Substitutions in a minibinder against POP5

The target is the ribonuclease P/MRP protein subunit POP5 from Patellogastropoda.

Target sequence: MSDLSCDSLHLPAFRYIVFEIVFVNKKPVEYVLNNYDVNTAIRAAVLQAHGDFGLGILQNSLHVKYMSNHQDVILVKARRGAHKLLQTAVTMFLKKIKTFDVVCRTLHIGGTIKACQKFLLQYYRKQLPALMLKCSNLDEMKEIQEVILSTCCGLESDKKLGCLT

Starting minibinder sequence: GIIKAIKEILEAMIKVLMGMSDDEDFEDEDIDMIADVLVDQFFKVLEKRAKNEDDKKQKKKLKKQKKNFRKQLKKKLKKMVKKIKR

Computed backbone of the complex, before any changes:
């Protein structure tokens, strides 16, 4: 990192990379990504790409901050500068998670968690129109309304739900 | 099914709101954006299915229902986010 003057104290010390994990073969329905498998695969990829020296550089700053349950999307924190080592390792050397062949792609690099959150919300938002257009009748639309409210409220009662008929 | 796929995406979006930042404040604007996206997409589909440009009462009714649902959803999302932060 070049010295940018005394303003360097205000520069973000970290970068956050959003990766999509694409399973080469259809992912088994019962398998959901978990912290252990993802961290193991990332660290193995870093070791393969950059050796013990590269792993040492990344080790203390490398954290998986977000993992989707079903969309195979992860967010990984790394120190600014070293995050490029992470990106190369994940996109070019990470070829398996557990026993499954994968290809990983960078979706976004942000300087803050909030920037990555806004990206992820937009990324997921783009997937909703096609799914909602596939609903065939008003009963499904009523069910979607109930799902929206219940998912957002957790265990709260749906008695307050406005009905659409 | 389609409902399951929609639920999974909604859960992913909510998990984004709830589970990432130790130090960054969620702003009401971020919660409002999610609510607006969900409501706009939902009622866009309902408005298409109505097809009924001849019925101003139905169009006005849908507009009112959209406004009420948006208000309800924003309130519930903000309540959930407060619960998680505590």
């Amino acid at each position: 990192m070049s010295d940018l003057s005394c303003d360097s104290l205000h520069l973000p010390a970290f970068r956050y990379i959003v990766f999509e994990i694409v399973f080469v073969n259809k992912k088994p329905v019962e398998y959901v990504l978990n912290n252990y498998d993802v961290n193991t695969a990332i660290r193995a990829a870093v070791l393969q790409a950059h050796g013990d020296f590269g792993l040492g550089i990344l080790q203390n700053s490398l954290h998986v901050k977000y993992m989707s349950n079903h969309q195979d999307v992860i967010l990984v924190k790394a120190r600014r500068g070293a995050h490029k080592l992470l990106q190369t390792a994940v996109t070019m050397f990470l070829k398996k998670i557990k026993t499954f062949d994968v290809v990983c792609r960078t979706l976004h690099i942000g300087g803050t968690i909030k920037a990555c959150q806004k990206f992820l919300l937009q990324y997921y938002r783009k997937q909703l129109p096609a799914l909602m257009l596939k609903c065939s009748n008003l009963d499904e639309m009523k069910e979607i309304q109930e799902v929206i409210l219940s998912t957002c409220c957790g265990l709260e009662s749906d008695k307050k739900l406005g009905c659409l008929t | 099914g389609i409902i399951k796929a929609i639920k999974e995406i909604l859960e992913a979006m909510i998990k984004v709101l709830m589970g990432m930042s130790d130090d960054e404040d969620f702003e009401d604007e971020d919660i409002d954006m999610i609510a607006d996206v969900l409501v706009d997409q939902f009622f866009k589909v309902l408005e298409k299915r109505a097809k009924n440009e001849d019925d101003k009462k139905q169009k006005k009714k849908l507009k009112k229902q959209k406004k009420n649902f948006r208000k309800q959803l924003k309130k519930k999302l903000k309540k959930m986010v407060k619960k998680i932060k505590r």

All structures and binding outcomes here are computed predictions, with no affinity measurements behind them.

The first variant, G19->Q + D22->E, is predicted to bind more tightly than the starting design and becomes the incumbent. In the binder's first helix, G19 only grazes target K65, whereas glutamine reaches far enough to hydrogen-bond to the K65 backbone and to target Q117. Neither acid at position 22 makes a lasting contact. The glutamine is thus the likelier source of the gain, although it is not tested alone.

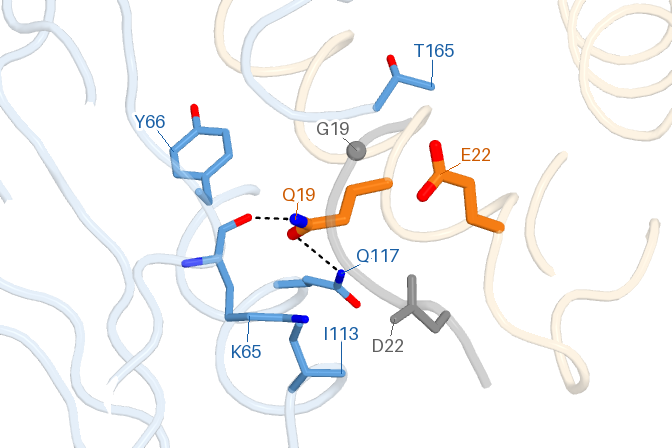
G19->Q + D22->E, with old side chains in gray, new ones in orange and target residues, including K65, Y66 and Q117, in blue. The close-ups each come from a single predicted structure, whose polar contacts are dashed; the text goes by what most predictions agree on, which may be fewer bonds.

K15->E ranks about level with the incumbent and is not kept. The lysine, also in the first helix, lies against target Y66 and hydrogen-bonds to the M67 backbone and N69. Glutamate bonds instead to Y66, S68 and the N69 backbone. This polar stretch of the target appears to accommodate either charge.

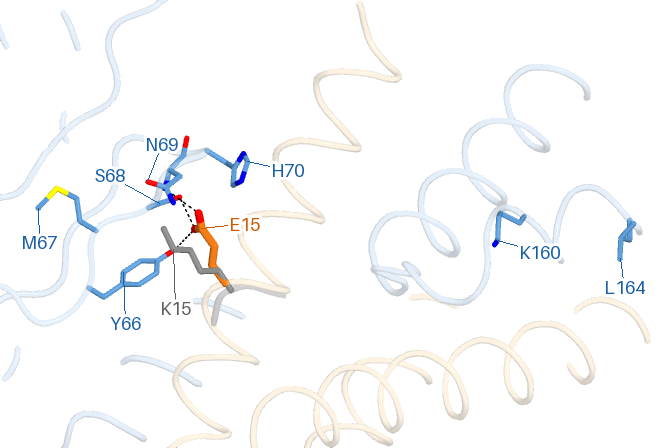
K15->E beside target Y66, M67, S68, N69 and H70.

R49->A + F69->N is predicted to bind more weakly. Alanine removes the second helix's hydrogen bond to the backbone of target C135. In the third helix, asparagine bonds to target Q145 but gives up the ring's packing against Q145, I148 and L149. Either loss could be responsible.

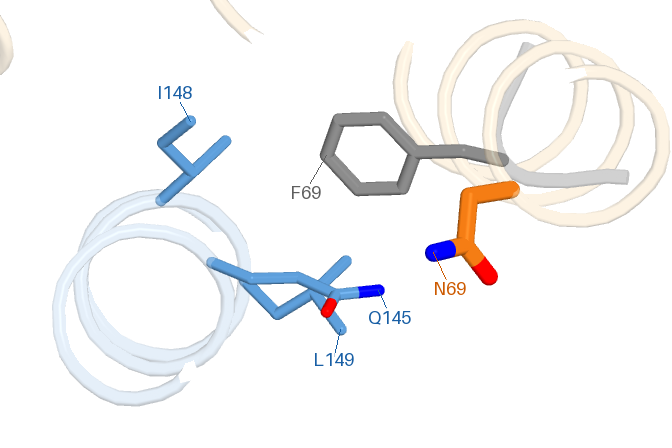
F69->N with target Q145, I148 and L149.

E11->G + Q41->K + L73->Y comes out far behind in the prediction. Binder E11 only brushes target T151, but glycine tends to destabilize a helix. K41 meets target P129 as the glutamine did, while Y73 keeps target I148 and loses C152. Binder Q19 also loses its hydrogen bonds, so the disturbance extends beyond the substituted positions and cannot be assigned to one of them.

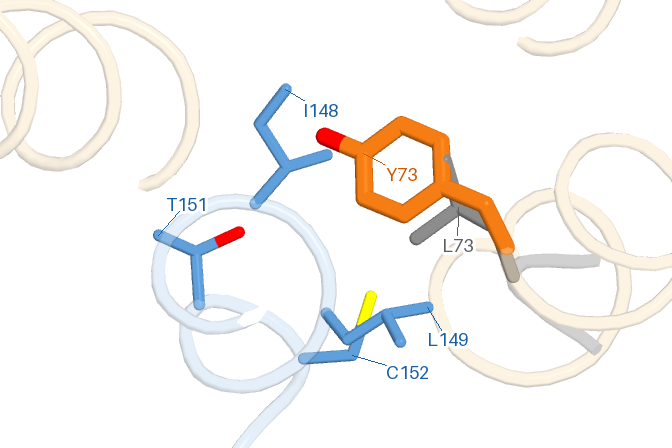
L73->Y near target I148, L149 and C152.

F42->V + V45->I, both in the second helix, is predicted to be harmless but brings no gain, so the incumbent stays. F42 spans target M132, M141, I144, Q145 and I148, of which valine retains only Q145. Position 45 trades target M132 and M141 for L133. New contacts from binder F43, L46 and L73 may compensate.

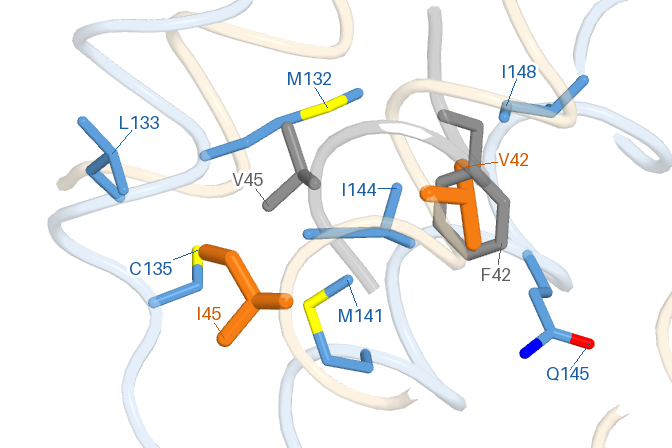
F42->V + V45->I with target M132, L133, M141, I144, Q145 and I148.

The neighboring substitution F43->V also leaves the ranking essentially unchanged and is set aside. The ring only skims target Q145 and valine has no stable partner, which suggests that little depends on this side chain.

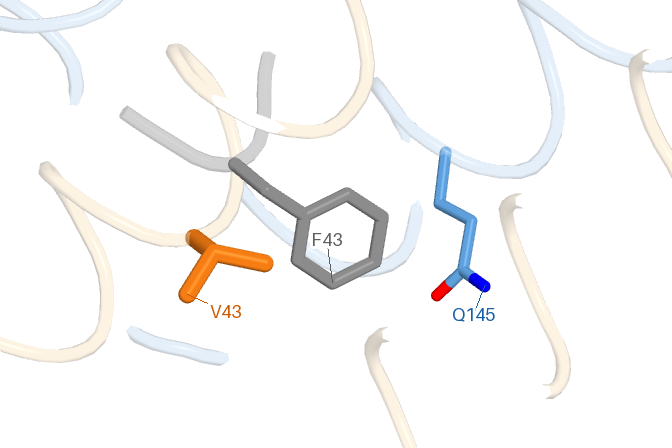
F43->V beside target Q145.

L10->A ranks higher and is carried forward. Leucine in the first helix rests against target V147 and I148, and alanine keeps only I148. Meanwhile, binder I9 gains target Q127, and binder E11 settles against target N69 with a hydrogen bond. The smaller side chain may let the helix seat more favorably.

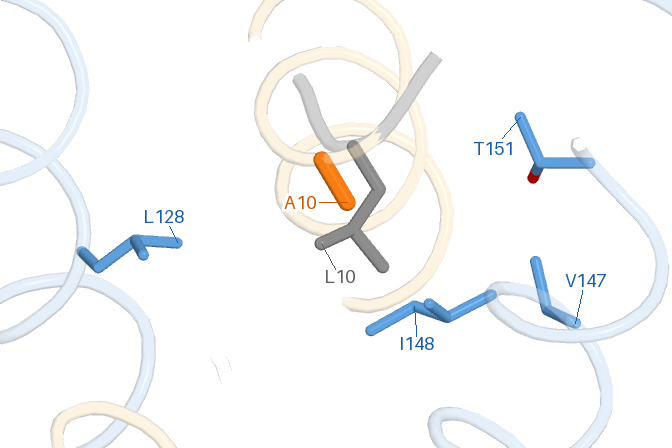
L10->A among target L128, V147, I148 and T151.

L73->W + K76->R, in the third helix, is predicted to bind much more weakly. Tryptophan shifts from target L149 to I148, while binder A10 and F42 both lose I148, as though crowded out by the large ring. R76 also fails to keep the lysine's contacts with target L149 and C152.

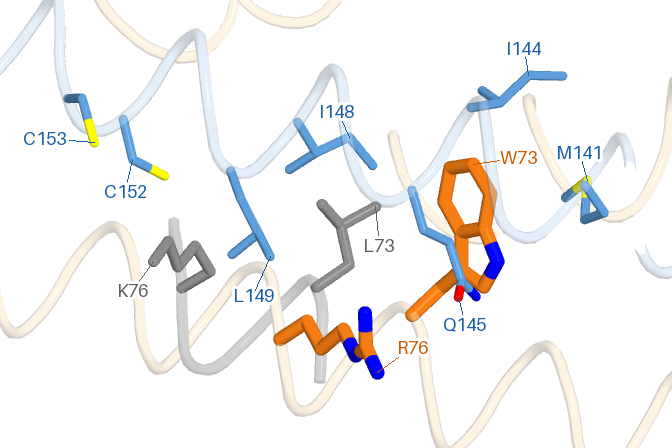
L73->W + K76->R near target I148, L149 and C152.

With F69->L + I84->E, the design ranks lower. Leucine holds target Q145 and L149 but misses I148. Near the binder's C terminus, glutamate abandons the isoleucine's contact with target K159 and forms no salt bridge in return. Both substitutions reduce nonpolar contact, a plausible cost.

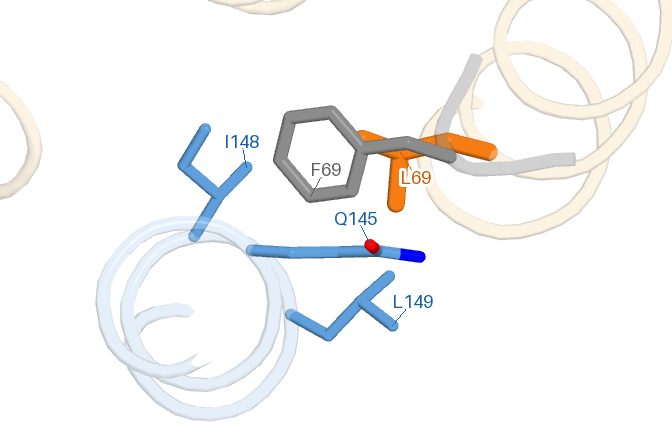
F69->L with target Q145, I148 and L149.

V37->I + N68->Q + K76->R comes out ahead in the prediction and becomes the incumbent. I37 leans on target R125 as valine did, and position 68 stays clear of the target. With leucine still at 73, R76 keeps target L149 and C152 and adds a salt bridge to E156, while binder D23 gains a hydrogen bond to target Q117. The salt bridge is a plausible contributor, and it suggests that arginine alone does not explain the earlier setback with W73.

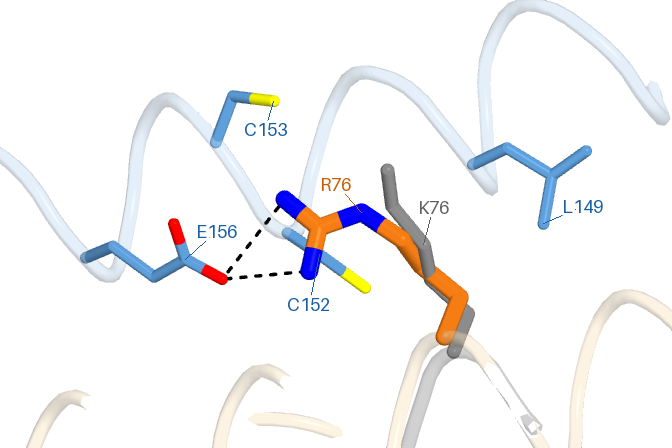
K76->R with target L149, C152 and E156.

A10->L + M20->Q + F69->Q is predicted to be very harmful. The restored leucine touches target V147, I148 and T151, but binder E11 loses target N69 and T151, consistent with bulk at position 10 displacing the helix. Q20 largely gives up the methionine's contact with target Q117. Q69 keeps target Q145 and L149 and hydrogen-bonds to the former, though it places a polar group beside a leucine.

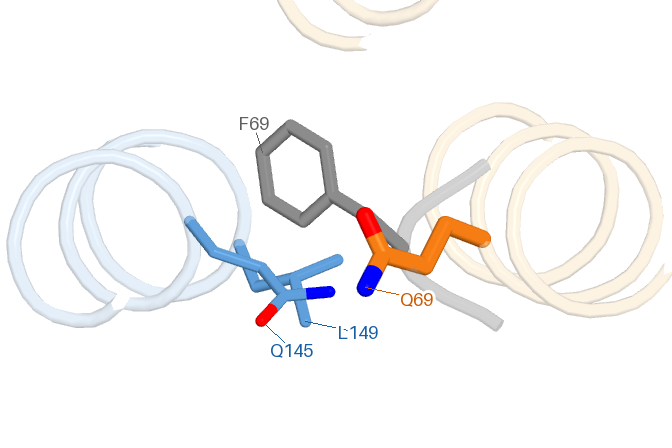
F69->Q beside target Q145 and L149.

K7->H + F69->S ranks far lower. In the first helix, histidine preserves the contact with target V147 and adds a hydrogen bond to T151. Serine bonds to target Q145 but leaves L149, which binder R76 also loses, and binder D23 releases target Q117. The new hydrogen bonds apparently do not repay these losses.

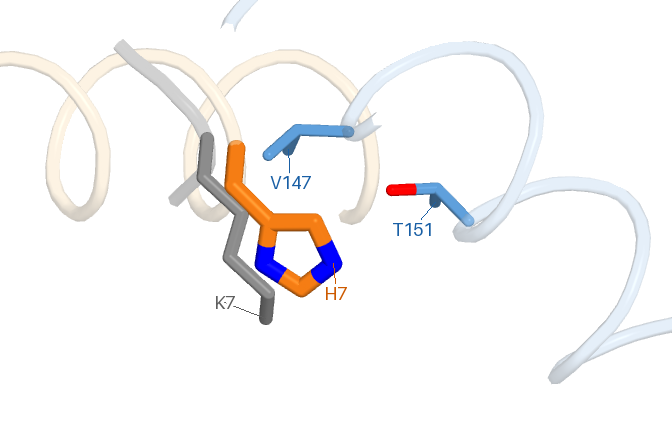
K7->H beside target V147 and T151.

The variant K4->L + F69->V comes out behind. Position 4 engages the target with neither side chain. Valine reaches target Q145 but not L149, and binder R76 loses its salt bridge to target E156. Since nonpolar replacements also accompany a decline, the size and shape of F69 probably matter as well as its hydrophobicity.

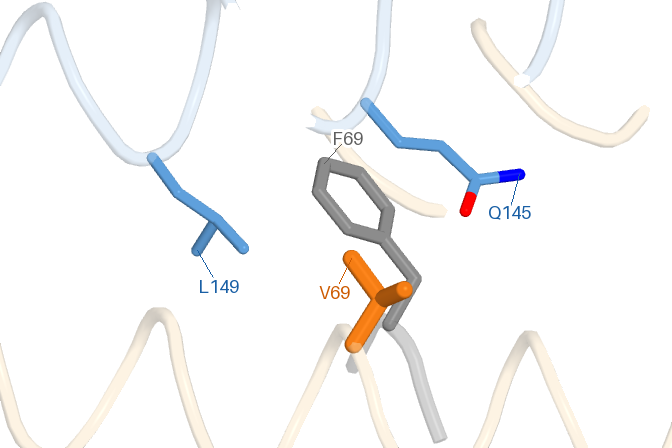
F69->V with target Q145 and L149.

E22->A + I84->H is predicted to weaken binding. In the incumbent, binder E22 now forms a salt bridge with target K159, and binder I84 lies against the same lysine. Neither replacement keeps its contact, and the bridge from binder K83 to target E156 also disappears. The binder seems to loosen its hold on this end of the target helix.

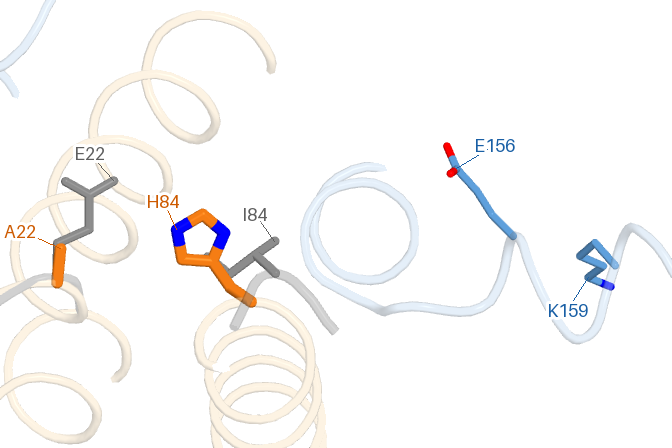
E22->A + I84->H near target E156 and K159.

A10->E + I14->M falls far behind in the prediction. Glutamate still touches target I148, but placing a charge against that hydrocarbon side chain is probably costly. Methionine keeps target L155 and exchanges C152 for T151. Binder E11 loses target N69, T151 and L155, again suggesting a displaced first helix.

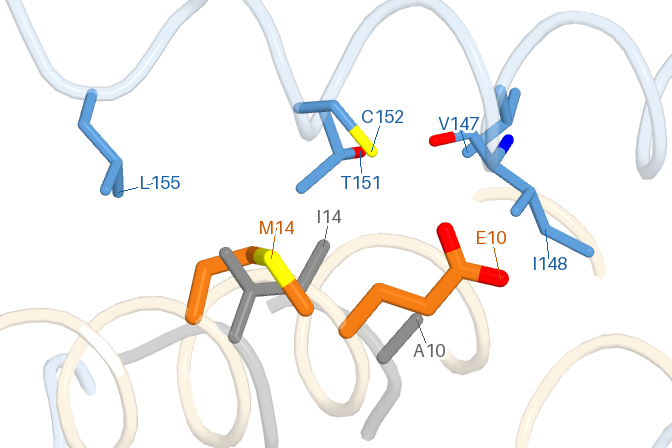
A10->E + I14->M with target I148, T151, C152 and L155.

K4->M + F42->L is predicted to bind more tightly and is kept. Position 4 remains away from the target. Leucine retains target M132 and I148 while relinquishing L128, M141 and I144. Elsewhere, binder D25 forms a salt bridge with target K114, binder L62 meets target L138, and binder Q65 hydrogen-bonds to target Q145. These gains may reflect a better overall fit, but the local contacts do not explain the result.

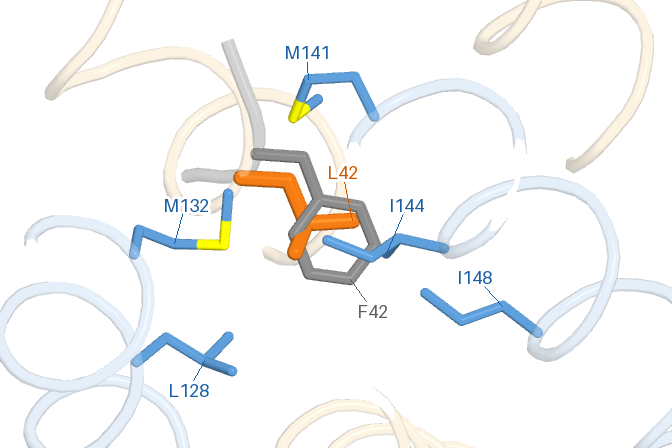
F42->L among target L128, M132, M141, I144 and I148.

This variant is the best overall, ranking far higher than the starting design with a confidently predicted interface. It carries K4->M + L10->A + G19->Q + D22->E + V37->I + F42->L + N68->Q + K76->R.

Final sequence: GIIMAIKEIAEAMIKVLMQMSEDEDFEDEDIDMIADILVDQLFKVLEKRAKNEDDKKQKKKLKKQKKQFRKQLKKRLKKMVKKIKR

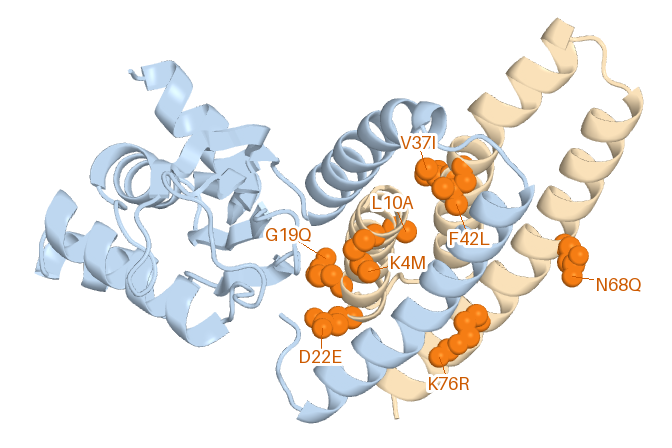
The final complex, with the target in pale blue, the binder in pale orange and side chains that differ from the start as orange spheres.

The predictions favor a binder that covers POP5's helices with nonpolar side chains of suitable size. Binder I6, I9, M13 and V16, whose identities are never varied, cover the target surface from L121 and Y124 to L131 and M132. Around target I148 and L149, the preferred set is a small alanine at binder position 10, leucine at 42 and phenylalanine at 69, although position 42 also tolerates valine alongside I45. Around this core, the favored designs use long polar side chains: binder Q19 for target Q117, binder R76 for target E156, and binder E22, supported by the nonpolar I84, for target K159. Binder position 15 accepts lysine or glutamate, and position 43 can shrink to valine.

The predictions argue against bulk or charge at binder position 10, large aromatics at 73, replacing F69, and removing the partners of target K159. Apart from the advantage of alanine over leucine at 10, these cautions rest on combined substitutions and remain inferences.